Student: The target is C-type lectin domain family 3 member A homolog, from Branchiostoma: MKLRETCYKIFYNMKTFYQAGAACRGSAQGGTLAMPRDSETNDFLRAKLNGVYRYFWFGLTYLHREGRSIWIDGTPLSPDKFNAYDLGKPDNQGDCVAYCTSTKIPMWGNGPCLWRAPYICQIIPGQG

The starting binder is a nanobody of 112 residues, numbered sequentially rather than by an antibody scheme: EVQLVESGGGLVQAGGSLRLSCVASGIGASLDYMAWYRQPPGNERDWVATIFFGNTFYADSVKGRFTVSRDNAKNTLYLQMNSLEPEDTATYYCWDFPNRIWGQGTLVTVSS

In silico complex, binder last:
């Protein structure tokens, strides 16, 4: 799957957040967890999720003690930027973020990083 | 009880280079998801660089000048800093996301 200059792939073999990060790297050079930073990318990805699975990991973390969301590349998710957190999220249930398919339109929810789930990888062609 | 210890800071003239080290120790220590931050005097801590399972990411202000690398045999994360400028003066910290722990920091001073 490709949107603009980025290729995405969904993997359904269940992994923890960290195992998923490692698997994205192993699947392609420069592979990492997807970082849907705008509404177009978010809508593109969530339209492809199989509702049989409740959660899909992507590359966002929530440091609940600090009240901060951080993309896995280290850039902060500022409060005034696009996000798709579900009502009442993020909360103190965990530091890793996933699409939650419990609603008709998947939204972002945080949970324990050691839970196993499908995950979404990305690569940008021509980058390392 | 993971511990991170930074070293390699010091005084260097503009244009110079330094290599910082962050040694990780303790049960559960790994170098898979770590970052370098810096705190300029009197300012908040700023993100510098991240490693996430072999992928490296850099703040725009250091891209092309700084390089993150790791030596898993020594449990050490490195920050190679080239072409240093006075605005790079800061205390540099390593951060380990899975264990949510900071090192104590190492001071880098770049003089003109």
């Amino acid at each position: 799957m490709k949107l603009r200059e980025t290729c995405y792939k969904i993997f359904y073999n269940m992994k923890t957040f960290y195992q998923a990060g490692a698997a994205c790297r192993g699947s392609a050079q420069g592979g990492t967890l997807a970082m849907p930073r705008d509404s177009e990318t978010n809508d593109f990805l969530r339209a492809k999720l199989n509702g049989v699975y409740r959660y899909f990991w992507f590359g966002l973390t929530y440091l609940h003690r600090e009240g901060r969301s951080i993309w896995i590349d280290g850039t902060p998710l500022s409060p005034d930027k696009f996000n798709a957190y579900d009502l009442g999220k993020p909360d103190n249930q965990g530091d890793c973020v996933a699409y939650c398919t419990s609603t008709k339109i998947p939204m972002w929810g945080n949970g324990p990083c050691l839970w196993r789930a499908p995950y979404i990888c990305q690569i940008i062609p021509g980058q390392g | 009880e993971v511990q991170l210890v930074e070293s390699g800071g010091g005084l260097v003239q503009a244009g110079g280079s330094l290599r910082l080290s962050c040694v990780a120790s303790g049960i559960g220590a790994s170098l898979d998801y770590m970052a370098w931050y810096r705190q300029p005097p009197g300012n908040e801590r700023d993100w510098v660089a991240t490693i996430f399972f072999g992928n490296t990411f850099y703040a725009d202000s250091v891209k092309g000048r700084f390089t993150v690398s790791r030596d898993n045999a020594k449990n050490t994360l490195y920050l190679q800093m080239n072409s240093l400028e006075p605005e790079d003066t800061a205390t540099y910290y390593c951060w380990d996301f899975p264990n949510r722990i900071w090192g104590q920091g190492t001071l880098v001073t770049v003089s003109s």

How does it sit on the target?

Tutor: Every structure and binding effect here is a computed estimate that only experiments could confirm. The binder's CDR2 covers a target helix and nearby loops. Its F53 rests on target Y18, G21 and A22, its F52 on target F17, G21, L33 and I72, and its N55 hydrogen-bonds to the backbone of target G31. Binder Y33, W47, T50 and F57 line the target loop from I72 to T75. In CDR3, P98 touches target Y18, and R100 forms a salt bridge with target D95.

Student: Rate the binder substitution T50->N: helps, hurts, or neutral?

Tutor: It hurts predicted binding badly. Binder T50 lies against target D73, and with asparagine the binder has no reliable placement. Asparagine is more polar and lacks threonine's methyl group, so the local fit may be lost.

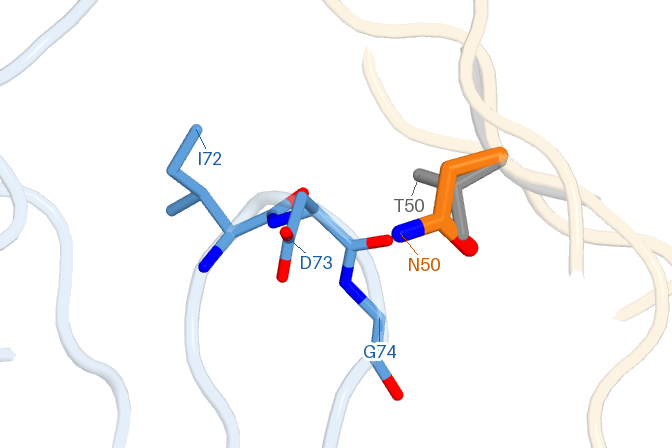
T50->N is laid onto the earlier pose near target I72, D73 and G74, with the old side chain gray, the new one orange and target residues blue. The close-ups each come from a single predicted structure, whose polar contacts are dashed; the description keeps to bonds found in a majority of the models.

Student: In the computational model, does P98->L tighten or loosen the complex?

Tutor: It loosens the modelled complex. Proline sits against target Y18, while leucine's position is uncertain. Proline rings suit aromatic faces and restrain the backbone, and leucine may give up both advantages.

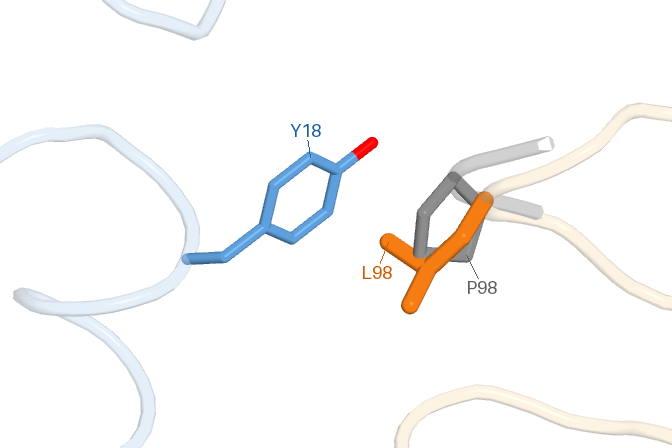
P98->L is shown beside target Y18.

Student: Before I put T50->L on the order sheet, does it hurt binding?

Tutor: Yes, predicted binding suffers greatly, and no dependable pose emerges. Polar asparagine and greasy leucine both fare poorly in place of threonine, which suggests that size or shape matters beside target D73.

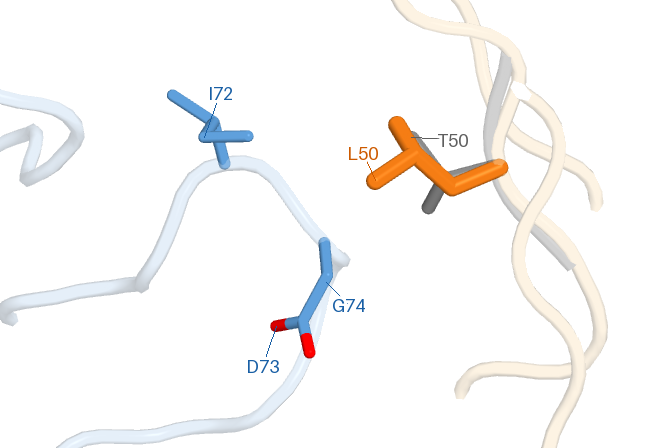
T50->L is laid onto the earlier pose near target I72, D73 and G74.

Student: Tighter or looser binding after G54->A?

Tutor: Much looser, by prediction. Binder G54 only grazes target R25, and the alanine variant cannot be placed with confidence, so contacts explain little. Perhaps this part of CDR2 needs a backbone shape that glycine adopts more easily.

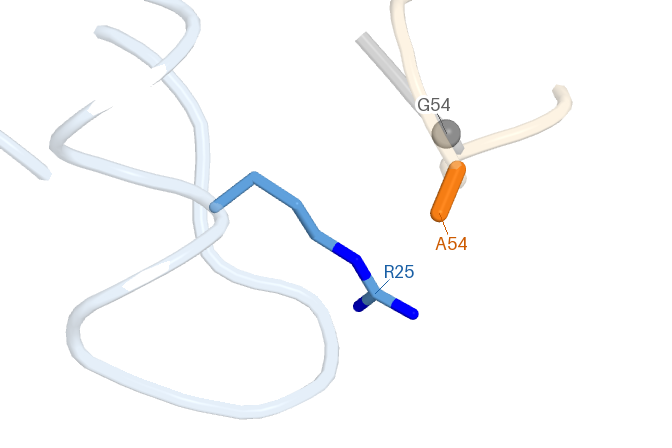
G54->A is shown beside target R25.

Student: Say whether R100->M hurts or helps binding.

Tutor: It hurts, in the model. Uncharged methionine cannot keep arginine's salt bridge with target D95. The resulting pose is uncertain, however, so the missing charge is not established as the cause.

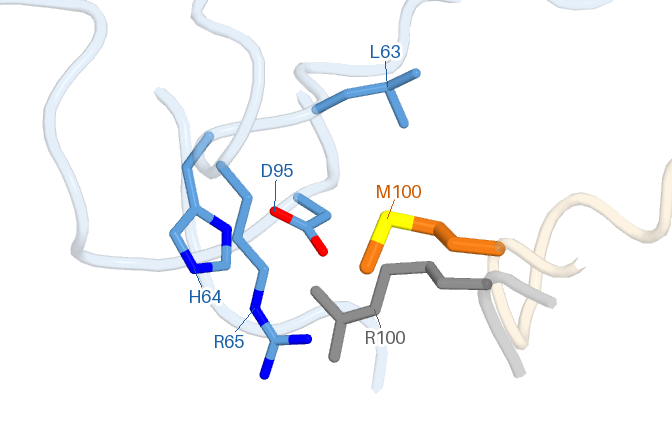
R100->M is shown with target L63, H64, R65 and D95.

Student: How would you rate R100->N: helpful, harmful, or neutral?

Tutor: Helpful to predicted binding, and this variant becomes the current lead. Asparagine also gives up the bridge to target D95 and finds no lasting partner, but binder W95 gains contact with target L63. The bridge is therefore dispensable. A short polar residue may let CDR3 settle in a way that longer arginine and methionine do not.

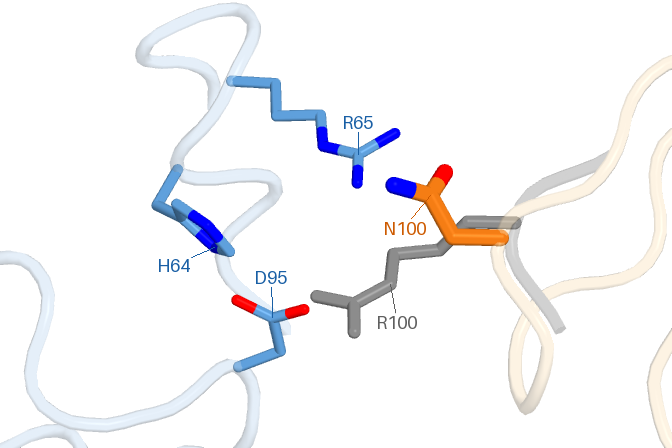
R100->N is shown with target H64, R65 and D95.

Student: Does adding T50->W/F53->W tighten or loosen the modelled complex?

Tutor: It loosens the modelled complex considerably. Threonine meets target D73 and phenylalanine meets target Y18, G21 and A22, whereas the tryptophans have no trustworthy placement. Crowding at binder position 50 would fit the earlier variants, but this pair cannot separate the effects.

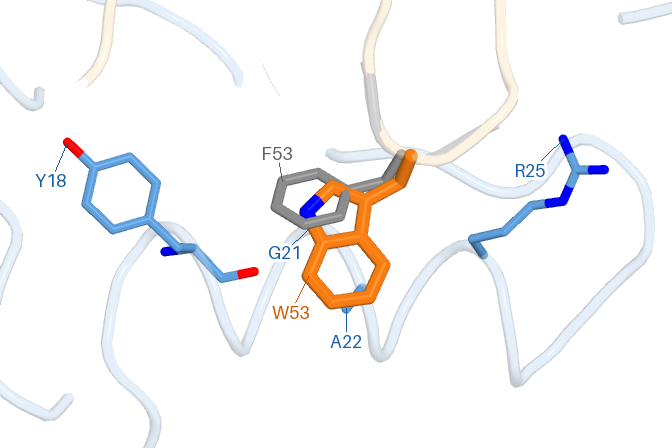
F53->W is laid onto the earlier pose near target Y18, G21, A22 and R25.

Student: Before I order F52->Y, does it hurt binding?

Tutor: Yes, binding is expected to suffer severely. Binder F52 occupies a largely nonpolar patch formed by target F17, G21, L33 and I72, and tyrosine leaves the pose unresolved. Its added hydroxyl may be hard to accommodate among the current lead's surrounding side chains.

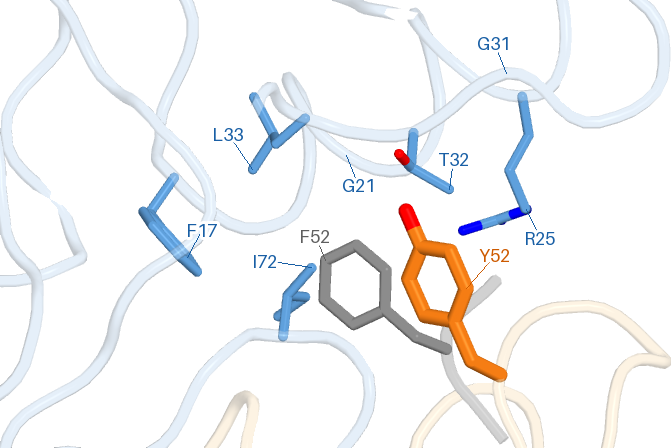
F52->Y is shown with target F17, G21, T32, L33 and I72.

Student: Tighter or looser after Y33->W/F52->Y?

Tutor: Tighter in the prediction, so both join N100 in the current lead. Binder Y33 touches only target I72 in the previous lead. The larger W33 reaches target F17, Y18 and T61 too, and hydrogen-bonds to the I72 backbone. Binder Y52 keeps target G21 and I72, exchanging F17 and L33 for T32.

Elsewhere, binder Y37 and W47 gain hydrogen bonds to the backbones of target G74 and D73, respectively, and binder N55 meets target T32. Binder F97 loses target Y18, T61 and L63. Since F52->Y alone does poorly, W33 appears to compensate, perhaps by taking over target F17. Its effect without Y52 is unknown.

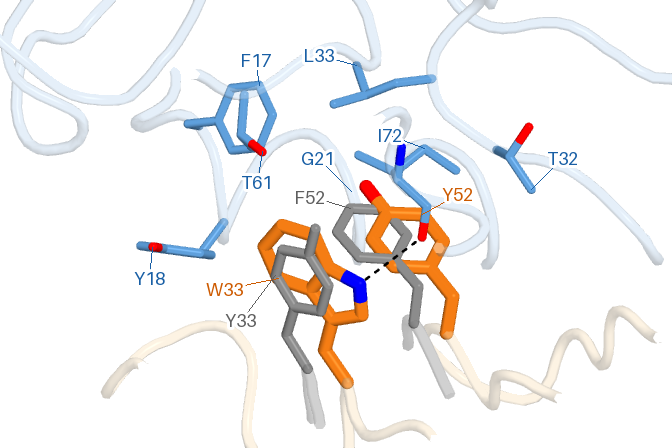
Y33->W/F52->Y is shown with target F17, Y18, G21, T32, L33, T61 and I72.

Student: Say whether N55->R/F57->Y hurts or helps.

Tutor: It hurts computed binding a great deal. Binder N55 hydrogen-bonds to target R25 and the G31 backbone, while binder F57 leans on target D73. No convincing arrangement replaces these contacts. Arginine might be repelled by target R25, or tyrosine's hydroxyl might fit poorly, and either substitution could be responsible.

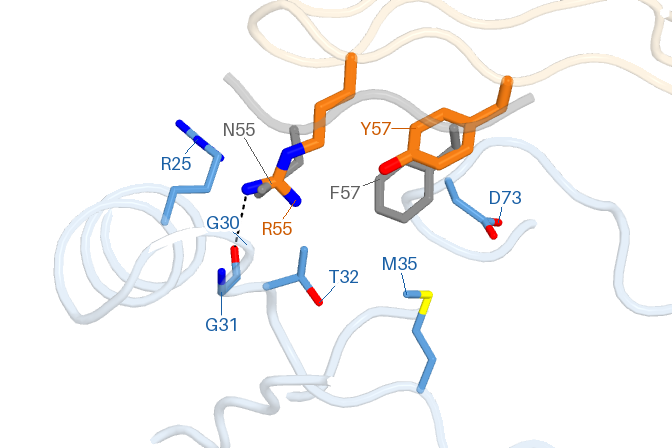
N55->R/F57->Y is shown with target R25, G30, G31, T32, M35 and D73.

Student: Rate F53->I/N55->F: helps, hurts, or neutral?

Tutor: It hurts heavily in the prediction, leaving the binding geometry unclear. Isoleucine removes the ring covering target Y18, G21, A22 and R25. Phenylalanine's side chain cannot make asparagine's hydrogen bonds to target R25 and G31. Both losses could matter.

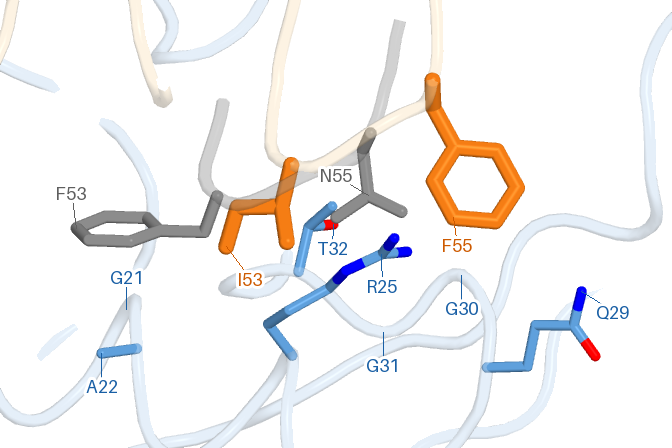
F53->I/N55->F is shown with target G21, A22, R25, G30, G31 and T32.

Student: In the model, does Y52->S tighten or loosen the complex?

Tutor: The modelled complex is much looser. Serine hydrogen-bonds to the backbone of target I72 but loses the ring's packing against target G21, T32 and I72. Binder F53 and F97 pick up target I72 and I70, respectively, yet binder W33 loses target F17, and binder W47 loses its hold on target D73. The new contacts apparently cannot replace the aromatic bulk.

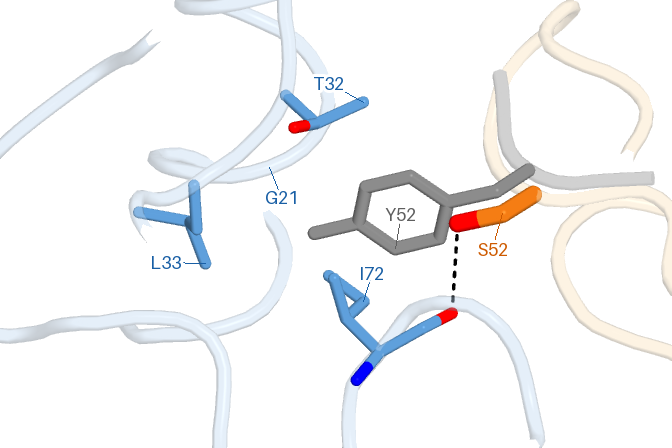
Y52->S is shown with target G21, T32, L33 and I72.

Student: Before F53->Q/N100->H goes on the order sheet, does it hurt binding?

Tutor: Yes, predicted binding falls sharply, with no well-defined pose. Binder F53 covers the target helix, whereas binder N100 merely brushes target L63 and E66. Swapping the ring for flexible, polar glutamine is a plausible cause, though histidine may contribute.

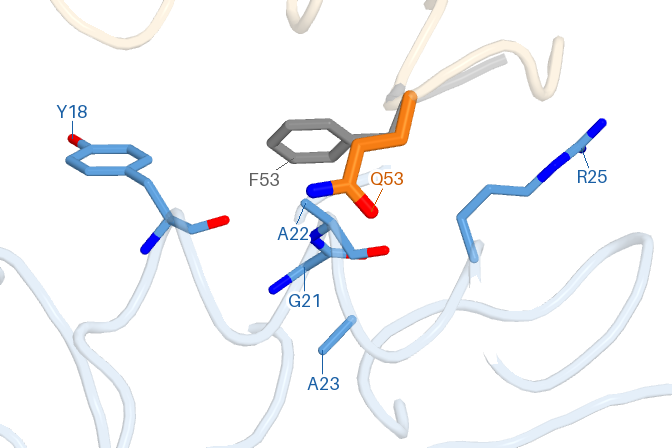
F53->Q is laid onto the earlier pose near target Y18, G21, A22, A23 and R25.

Student: Tighter or looser with F57->L?

Tutor: Far looser, as computed. Binder F57 rests against target D73, and where leucine would sit is unclear. Leucine is also hydrophobic, so the ring's flat shape or longer reach probably matters.

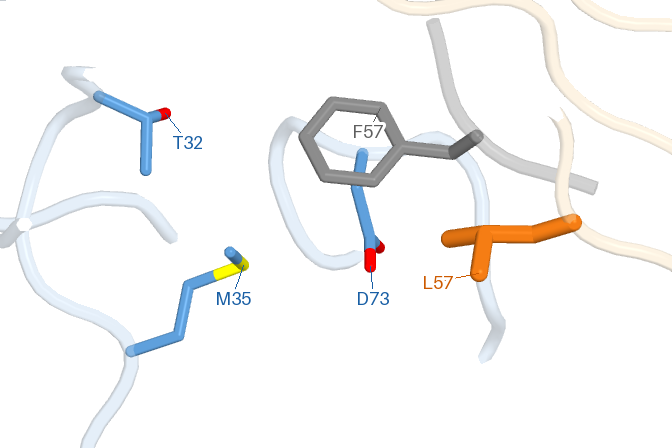
F57->L is shown with target T32, M35 and D73.

Student: Tell me whether F57->L/F97->Q hurts or helps.

Tutor: It hurts predicted binding greatly. The binder loses the rings that meet target D73 and G74, and has no credible pose. Because F57->L is already very damaging alone, this says little about glutamine at position 97.

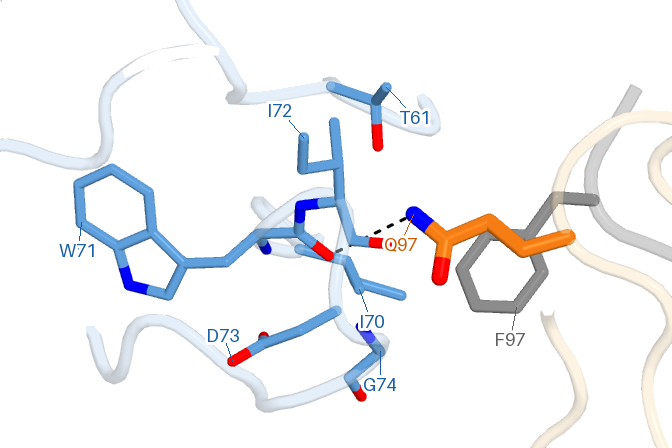
F97->Q is shown with target T61, I70, W71, I72, D73 and G74.

Student: Rate F53->W by itself: helps, hurts, or neutral?

Tutor: It helps predicted binding and is carried into the current lead. Tryptophan keeps target G21, A22 and R25 but loses Y18, and the backbone of binder G54 loses a hydrogen bond to target R25. Those changes do not explain the gain, although a broader ring may cover the small helix residues better. The result also points to T50->W as the problem in the earlier pair, with the caution that the surrounding design differs.

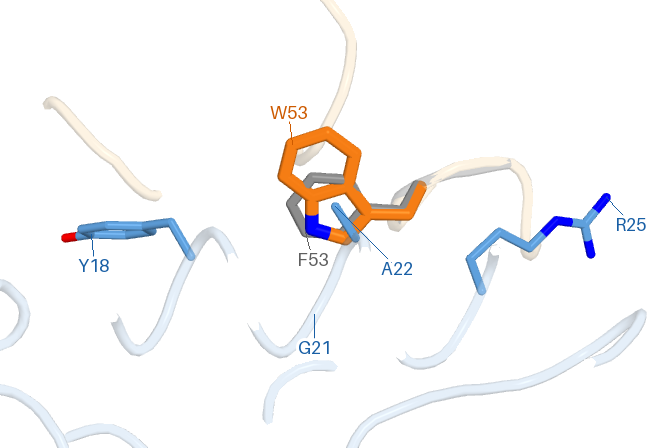
F53->W is shown with target Y18, G21, A22 and R25.

Student: Does T50->H/W53->Y tighten or loosen the computed complex?

Tutor: It loosens the computed complex markedly, and the pose becomes unreliable. In the current lead, T50 both touches target D73 and hydrogen-bonds to its backbone. Histidine may be too bulky there, while tyrosine offers target G21, A22 and R25 less surface than tryptophan. Their separate effects are unknown.

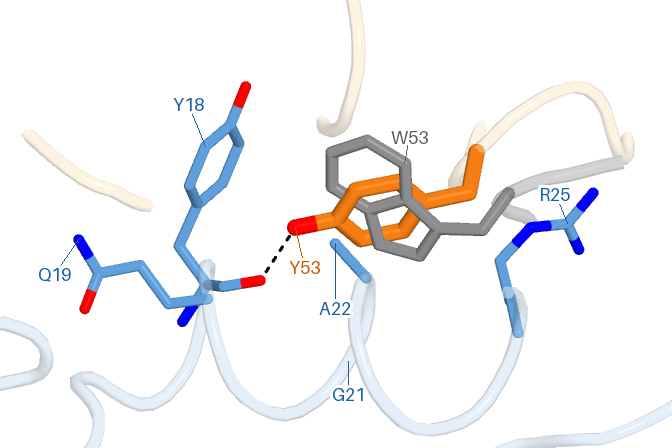
W53->Y is shown with target Y18, Q19, G21, A22 and R25.

Student: Which design comes out best overall?

Tutor: The one carrying Y33->W/F52->Y/F53->W/R100->N. It is predicted to bind far better than the start, with moderate confidence in its interface. Its sequence is: EVQLVESGGGLVQAGGSLRLSCVASGIGASLDWMAWYRQPPGNERDWVATIYWGNTFYADSVKGRFTVSRDNAKNTLYLQMNSLEPEDTATYYCWDFPNNIWGQGTLVTVSS

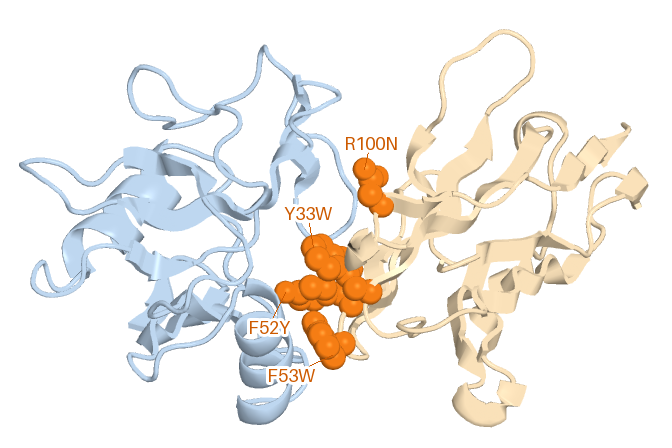
The final complex shows the target in pale blue and the binder in pale orange, with side chains that differ from the start as orange spheres.

Student: So what does this target want from a binder?

Tutor: The predictions favor broad aromatic side chains against the target helix and I72: binder W33 together with Y52, and W53 over target G21, A22 and R25. Around them, binder Y37, W47 and T50 hydrogen-bond to the target backbone at D73 and G74, binder F57 lays its ring against target D73, and binder N55 offers a compact polar partner to target R25 and G31. In CDR3, the favored design keeps W95, F97 and P98 for packing, with asparagine at 100 in place of the salt bridge.

On the binder, the predictions argue against larger residues at 50, serine at 52, alanine at 54, leucine at 57 or 98, methionine at 100, and Y52 without W33. Removing the ring at 53 or replacing N55 also looks unfavorable, though that evidence comes only from paired substitutions.